A tyrosine on a helix, beside a short β-strand, is the landmark of this site on a TolC family protein from Rhodocytophaga. The binder is a 76-residue minibinder. All structures and outcomes here are computed predictions, and none has been checked at the bench.

Target: MPPSLKSFINSCLFLCLFIVQACTSDVEETQVLEAAQAYARQNSDIAVNIQAESILEDYARVKVTPKNPGEADEALMYLKKVKGRWEGISLGTGFSPEDYEKLGIPEKIR

Starting binder: MREVEIDFDDGSSVFIRVKKLGDRYRVLIKLTNPEGRIKMLKSSLFEEDLAFGVPVSSFEDEDELIEYAEELREYL

Predicted structure:
Amino acid sequence: MPPSLKSFINSCLFLCLFIVQACTSDVEETQVLEAAQAYARQNSDIAVNIQAESILEDYARVKVTPKNPGEADEALMYLKKVKGRWEGISLGTGFSPEDYEKLGIPEKIR
Amino acid sequence: MREVEIDFDDGSSVFIRVKKLGDRYRVLIKLTNPEGRIKMLKSSLFEEDLAFGVPVSSFEDEDELIEYAEELREYL
């Protein structure tokens, strides 16, 4: 086997491994964002942008920003993964300590 | 599903929606200032009869909703 062919094969394998790692990371974030968009539509008429901020085990936090900044303040949304599906559990412009406790939000993503 | 909107003399308003989803309740609260800007929004799922420190049954009584809305105005 010529040396140039071995080098090409090794480079292709490295590239494939890199792509697989990126895809698995994007898949969970995509699932969180899809659930967040569904929850936002159920709870607000305002057009928003949603950005994932943290995913920790079965909990996630996303930032919800109005597309028209004069309509509202930015908000946070918390999501929970239940039986393999992400669902929104709370959307708010502010959260009290009591809110976090009642929703079961881990301290690391508050 | 129950919805109520309470408009105040200064042009501000409070909107409250309670929706039963199986054994859970989704409670939405939205405060809007006189200029039409949302100053507070909160929407959460609750599995019990207590939402935001208030029994969910209180949102079925209009007089209790008005009293609660008056308390929320201090965030404006």
């Amino acid at each position: 086997m010529p040396p140039s062919l071995k080098s090409f094969i090794n480079s292709c394998l490295f590239l494939c491994l890199f792509i697989v790692q990126a895809c698995t990371s994007d898949v969970e974030e995509t699932q969180v964002l899809e659930a967040a968009q569904a929850y936002a539509r159920q709870n607000s008429d305002i057009a928003v942008n949603i950005q994932a901020e943290s995913i920790l085990e079965d909990y996630a936090r996303v930032k919800v920003t109005p597309k028209n900044p004069g309509e509202a303040d930015e908000a946070l949304m918390y999501l929970k993964k239940v039986k393999g599906r992400w669902e929104g559990i709370s959307l708010g412009t502010g959260f009290s300590p009591e809110d976090y406790e009642k929703l079961g939000i881990p301290e690391k993503i508050r | 599903m129950r919805e109520v909107e309470i408009d105040f003399d200064d042009g501000s308003s409070v909107f409250i929606r309670v929706k039963k989803l199986g054994d859970r309740y989704r409670v939405l609260i939205k405060l809007t200032n006189p200029e039409g800007r949302i100053k507070m929004l909160k929407s959460s799922l609750f599995e019990e009869d207590l939402a935001f420190g208030v029994p969910v049954s209180s949102f079925e009584d209009e007089d209790e909703l008005i009293e609660y809305a008056e308390e929320l105005r201090e965030y404006l």

The tyrosine is target Y39, which shares its helix with Q42 and N43. The binder's fourth strand pairs with the target backbone from I89 to T93, while the binder loop bearing R37 and I38 meets target P69 to D73. Each mutant is made from, and compared with, the best design so far, called the parent.

The binder is first altered by L45I, and its predicted grip tightens. This fourth-strand leucine touches target I89 and hydrogen bonds to it through the backbone. Isoleucine does both and also reaches target Y39, which probably explains the gain, along with its natural fit to strands. This mutant becomes the parent.

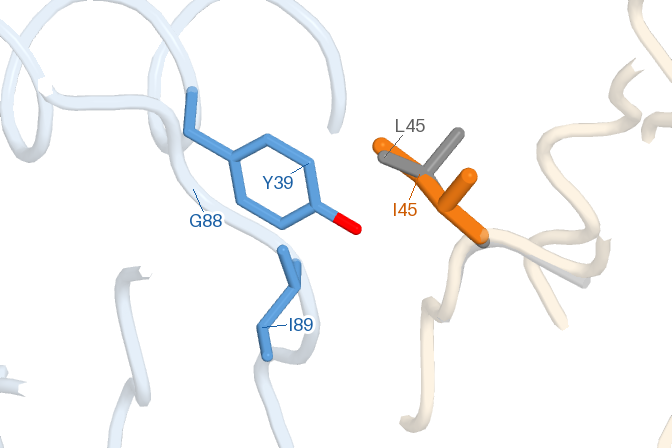
L45I beside target Y39, G88 and I89, with the old side chain gray, the new one orange and target residues blue. Each close-up shows one of several predicted models, with close polar atoms joined by dashes; a bond that most other predictions lack is treated as absent in the text.

Introduced into the same strand, K42I is a predicted setback for binding. Lysine forms a salt bridge with target D99, whereas isoleucine only grazes target L91, G92 and G94. Losing the charge pair is the likely cost.

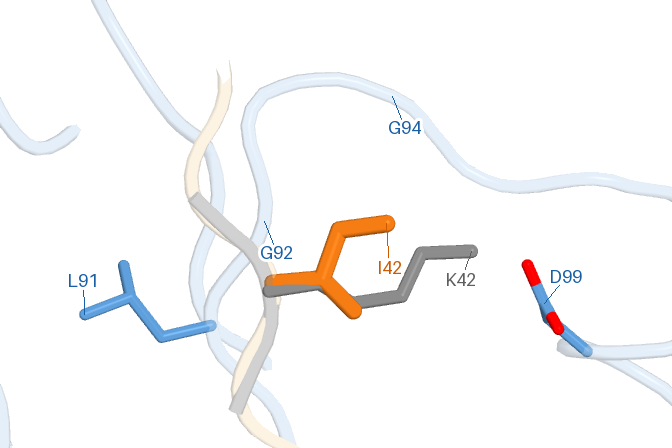
K42I with target L91, G92, G94 and D99.

With Y75Q, the modelled association seems to hold. The position lies in the binder's second helix, where neither residue keeps contact with the target. The parent stays.

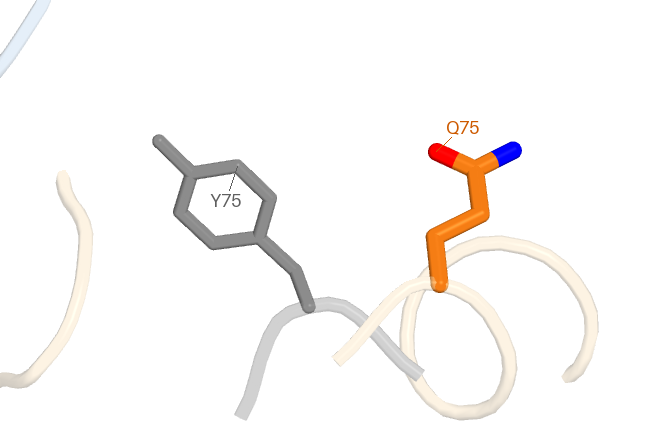
Y75Q, with the old binder laid onto the new pose and no target residue near enough to draw.

After R17W, R37E and S44T together, predicted binding deteriorates sharply, and the mutant cannot be placed reliably. In the parent binder, second-strand R17 brushes target Q42, S44 hydrogen bonds to target S90, and R37 bonds to the backbone of target P69 and A72 while pairing with D73. Glutamate could repel that aspartate, but the three swaps cannot be separated.

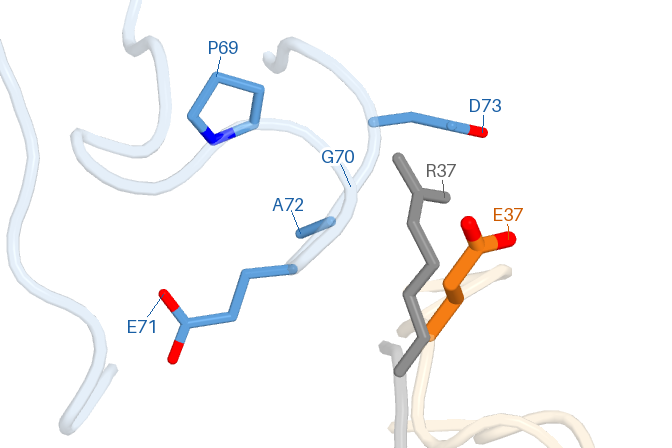
R37E with target P69, G70, E71, A72 and D73.

The swap S43M loosens the predicted grip. This fourth-strand serine hydrogen bonds to target Y39 and N43. Methionine keeps the backbone bonds and touches target Y39, Q42, N43 and L91, but gives up the hydroxyl's bonds. Wider contact apparently does not make up for a small polar fit.

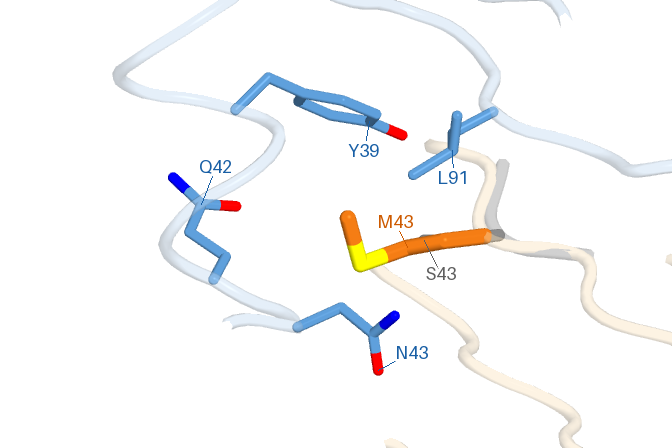
S43M with target Y39, Q42, N43 and L91.

On the third strand, R26K is a setback for computed binding. Arginine lies against target Y39 and Q42 and hydrogen bonds to the latter. Lysine retains the bond without the packing, so preserving the charge is evidently not enough.

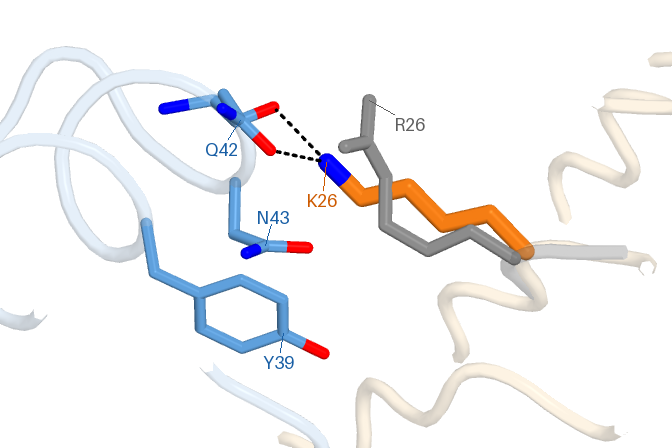
R26K with target Y39, Q42 and N43.

With L28F, K39R and I45N, the predicted association deteriorates badly. Third-strand F28 meets target N43 more fully than leucine does, and binder position 39 still only skims target D73 and T93. N45 keeps its backbone bond but loses the nonpolar contacts with target Y39 and I89. That loss is a plausible cause, though it is not isolated.

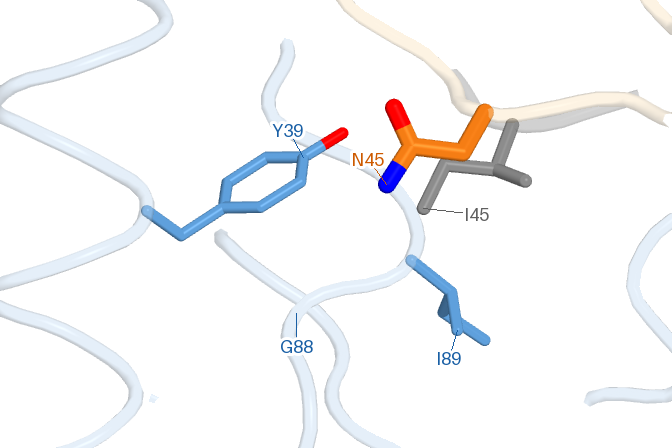
I45N with target Y39, G88 and I89.

Modelled binding after R37K is weaker. Lysine still pairs with target D73 but drops the hydrogen bonds to the backbone of target P69 and A72, and binder R24 loses its salt bridge to target E87. The loop seems to need arginine's broad guanidinium group, which can serve several acceptors at once.

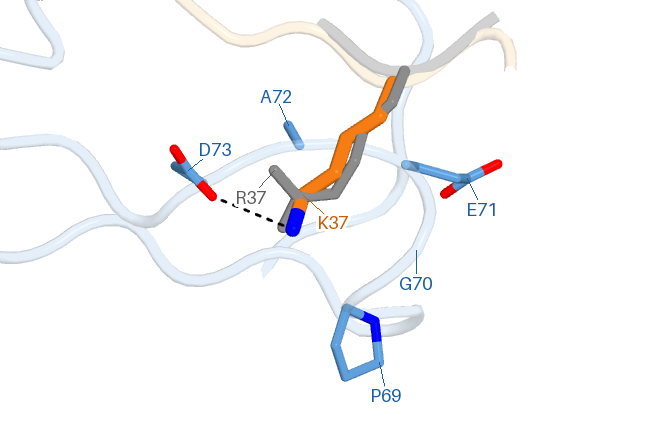
R37K with target P69, G70, E71, A72 and D73.

Changing the binder by I38K greatly loosens its predicted grip, leaving no trustworthy placement. The loop isoleucine nestles against target I46 and A72 and makes a backbone bond with target E71. A charge is probably hard to accommodate on this nonpolar patch.

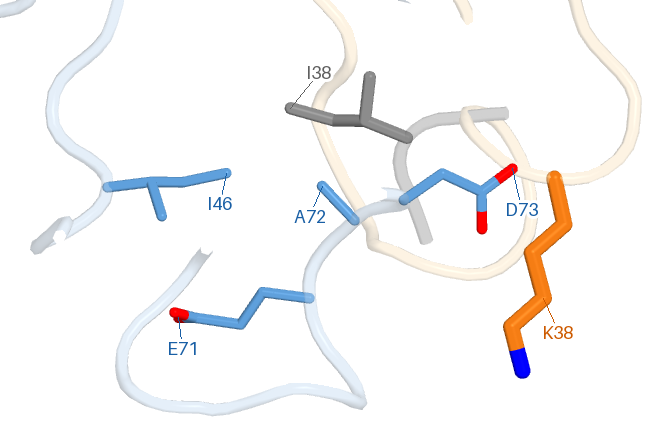
I38K laid onto the parent's pose, with target I46, E71, A72 and D73.

Introduced into the fourth strand, L41Y is expected to set binding back. Like leucine, tyrosine touches target L91 and bonds to T93 through its backbone, and it adds a hydrogen bond to the backbone of target N43. However, binder R24 parts from target E87 and binder R26 from target Y39, so the larger ring may shift the fit.

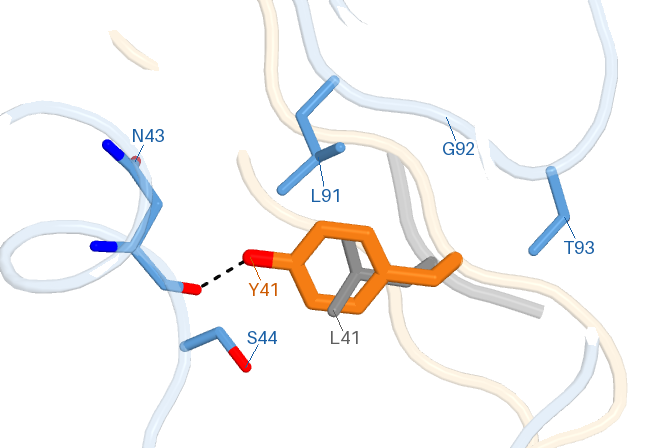
L41Y with target N43, S44, L91, G92 and T93.

With I45V, the computed association deteriorates. Valine preserves the backbone bond to target I89 but, being a carbon smaller, loses isoleucine's side-chain contacts with target Y39 and I89.

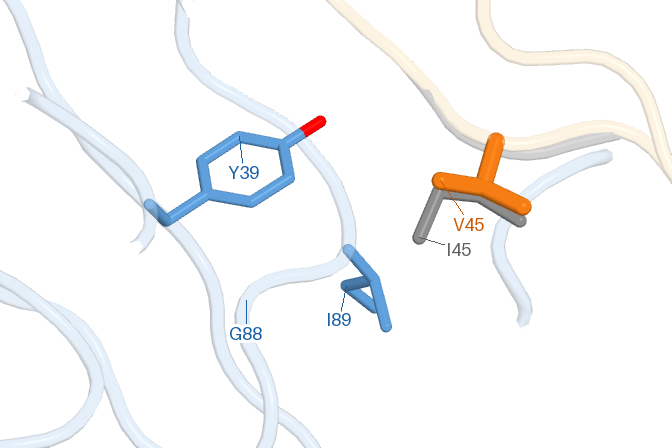
I45V with target Y39, G88 and I89.

Predicted binding falls after L41I. The bonds to target T93 survive, but the contact with target L91 goes. Since tyrosine also fares worse, leucine's particular shape seems to matter more than nonpolar character alone.

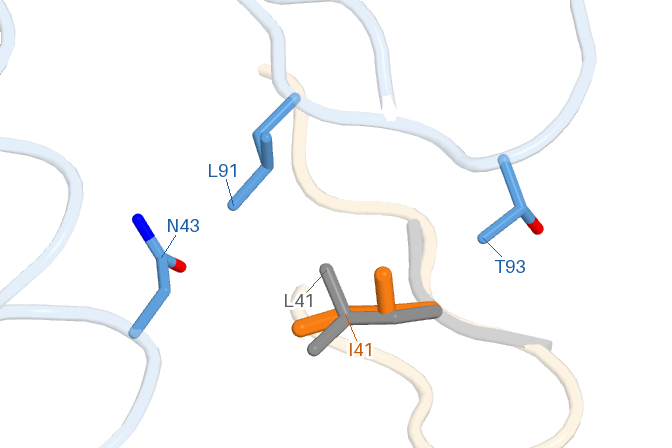
L41I with target N43, L91 and T93.

The binder is next altered by R26N, and its modelled grip tightens. Asparagine gives up arginine's contacts with target Y39 and Q42 and only brushes Y39 and N43, while binder R17 gains a hydrogen bond to target N43. The short residue may make room for R17, although the contacts do not fully explain the gain. This mutant is the new parent.

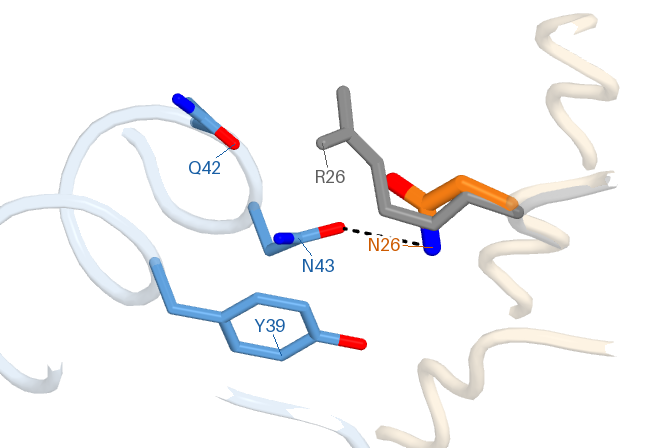
R26N with target Y39, Q42 and N43.

Introduced together, K19R, L41Y and I45A are a large predicted setback. Second-strand position 19 hardly reaches target Q42 with either residue, and Y41 again adds its bond to target N43. A45 loses target Y39 and the backbone bond to I89, which it now just grazes. Tyrosine is already unfavorable alone on an earlier parent, and alanine may add to the cost.

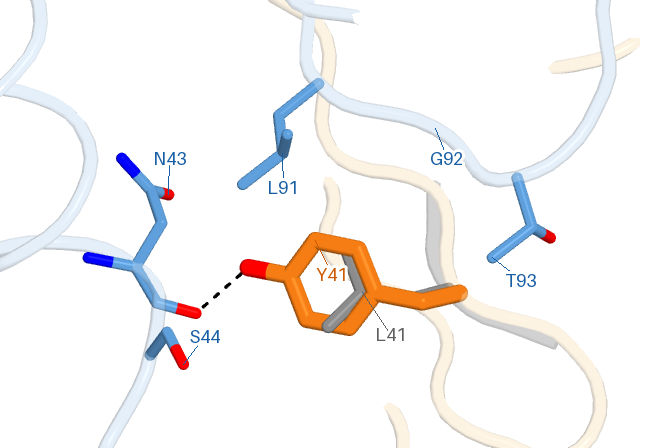
L41Y with target N43, S44, L91, G92 and T93.

With S43F, the predicted association deteriorates severely, and no dependable complex emerges. The ring replaces the hydroxyl that bonds to target Y39 and N43. Together with the methionine result, this suggests there is little room between the binder strand and the target helix.

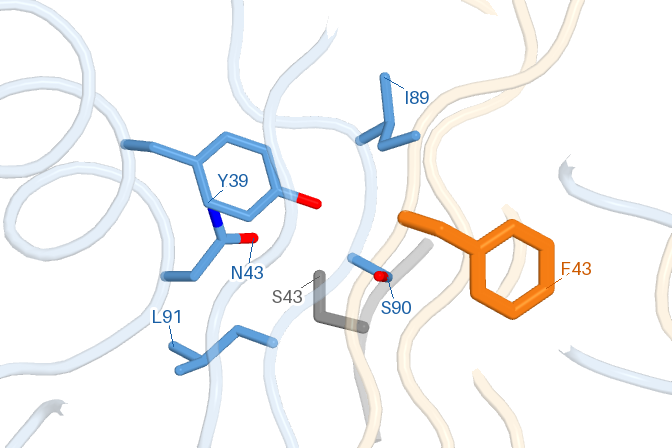
S43F with target Y39, N43, I89, S90 and L91.

Computed binding after K30G, G36A and K42R is far weaker, again with the placement uncertain. In the parent binder, third-strand K30 has no lasting target contact, loop G36 skims target E71, and K42 pairs with target D99. Removing one glycine and adding another could disturb the backbone, but no single swap can be blamed.

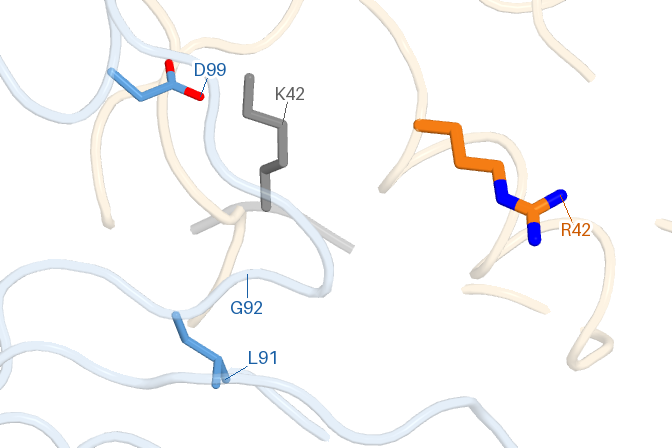
K42R laid onto the parent's pose, with target L91, G92 and D99.

The current parent, which carries N26, is altered by I45V, and its predicted grip stays about as it was. Valine again loses target Y39 but this time stays against I89, which may be why it is tolerated here. The parent keeps isoleucine.

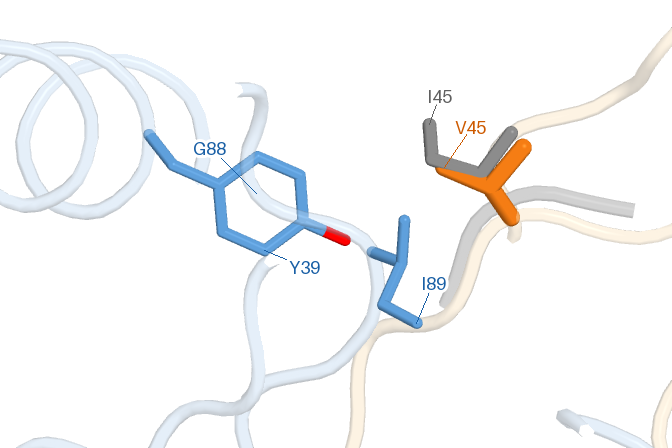
I45V with target Y39, G88 and I89.

In the fourth strand, S44Y is a neutral change for modelled binding. Serine touches and hydrogen bonds to target S90, whereas tyrosine reaches target D99 and L103 and bonds to D99. The trade looks even, and the parent is retained.

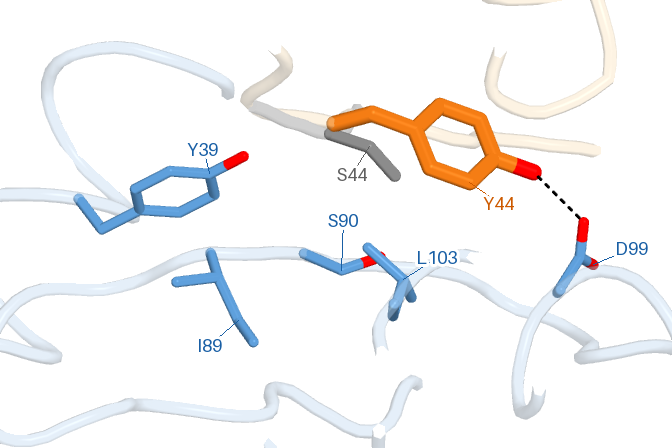
S44Y with target Y39, I89, S90, D99 and L103.

With S44Y, F46V and E71S together, the predicted association improves. Y44 now rests against target S90, and its backbone bonds to target Y39. Binder position 46, in the fourth strand, and position 71, in the second helix, have no persistent target contact before or after. Elsewhere, binder K30 gains a salt bridge to target D45 and R37 a bond to the backbone of target G70, while I45 loses side-chain contact with target I89. As S44Y alone is neutral, the gain seems to need one or both companions, perhaps acting indirectly. All three swaps are kept.

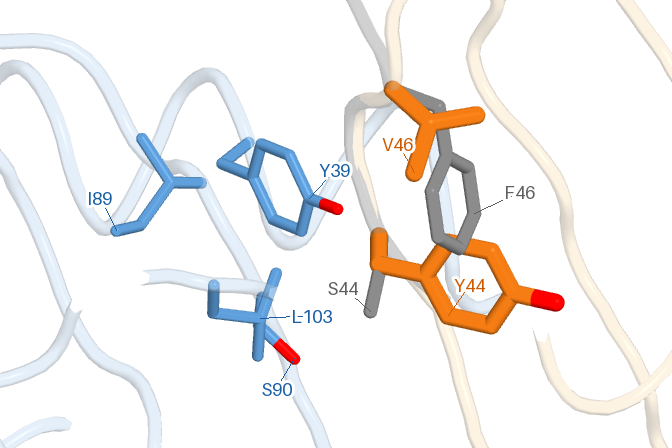
S44Y and F46V with target Y39, I89, S90 and L103.

This mutant is the best overall. It carries R26N, S44Y, L45I, F46V and E71S, and is predicted to bind far better than the starting design, with a confidently modelled interface.

Final binder: MREVEIDFDDGSSVFIRVKKLGDRYNVLIKLTNPEGRIKMLKSYIVEEDLAFGVPVSSFEDEDELIEYAESLREYL

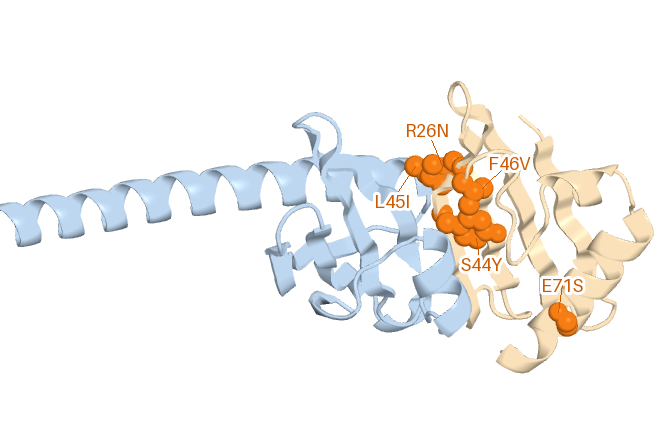
The final complex, with the target pale blue, the binder pale orange and side chains that differ from the start as orange spheres.

For this target, the predictions favor a binder strand paired with target I89, L91 and T93. Along that strand they favor leucine at 41 against target L91, lysine at 42 for target D99, a small polar serine at 43 for target Y39 and N43, and isoleucine at 45 beside target Y39. In the binder loop, they favor arginine at 37 for target D73 and the neighboring backbone, and a nonpolar isoleucine at 38 for target I46 and A72. Asparagine is preferred to arginine or lysine at binder position 26, while tyrosine at 44 helps only in combination. They disfavor bulk at 43, a charge at 38, lysine at 37, isoleucine at 42, and tyrosine or isoleucine at 41. Shrinking position 45 is at best neutral.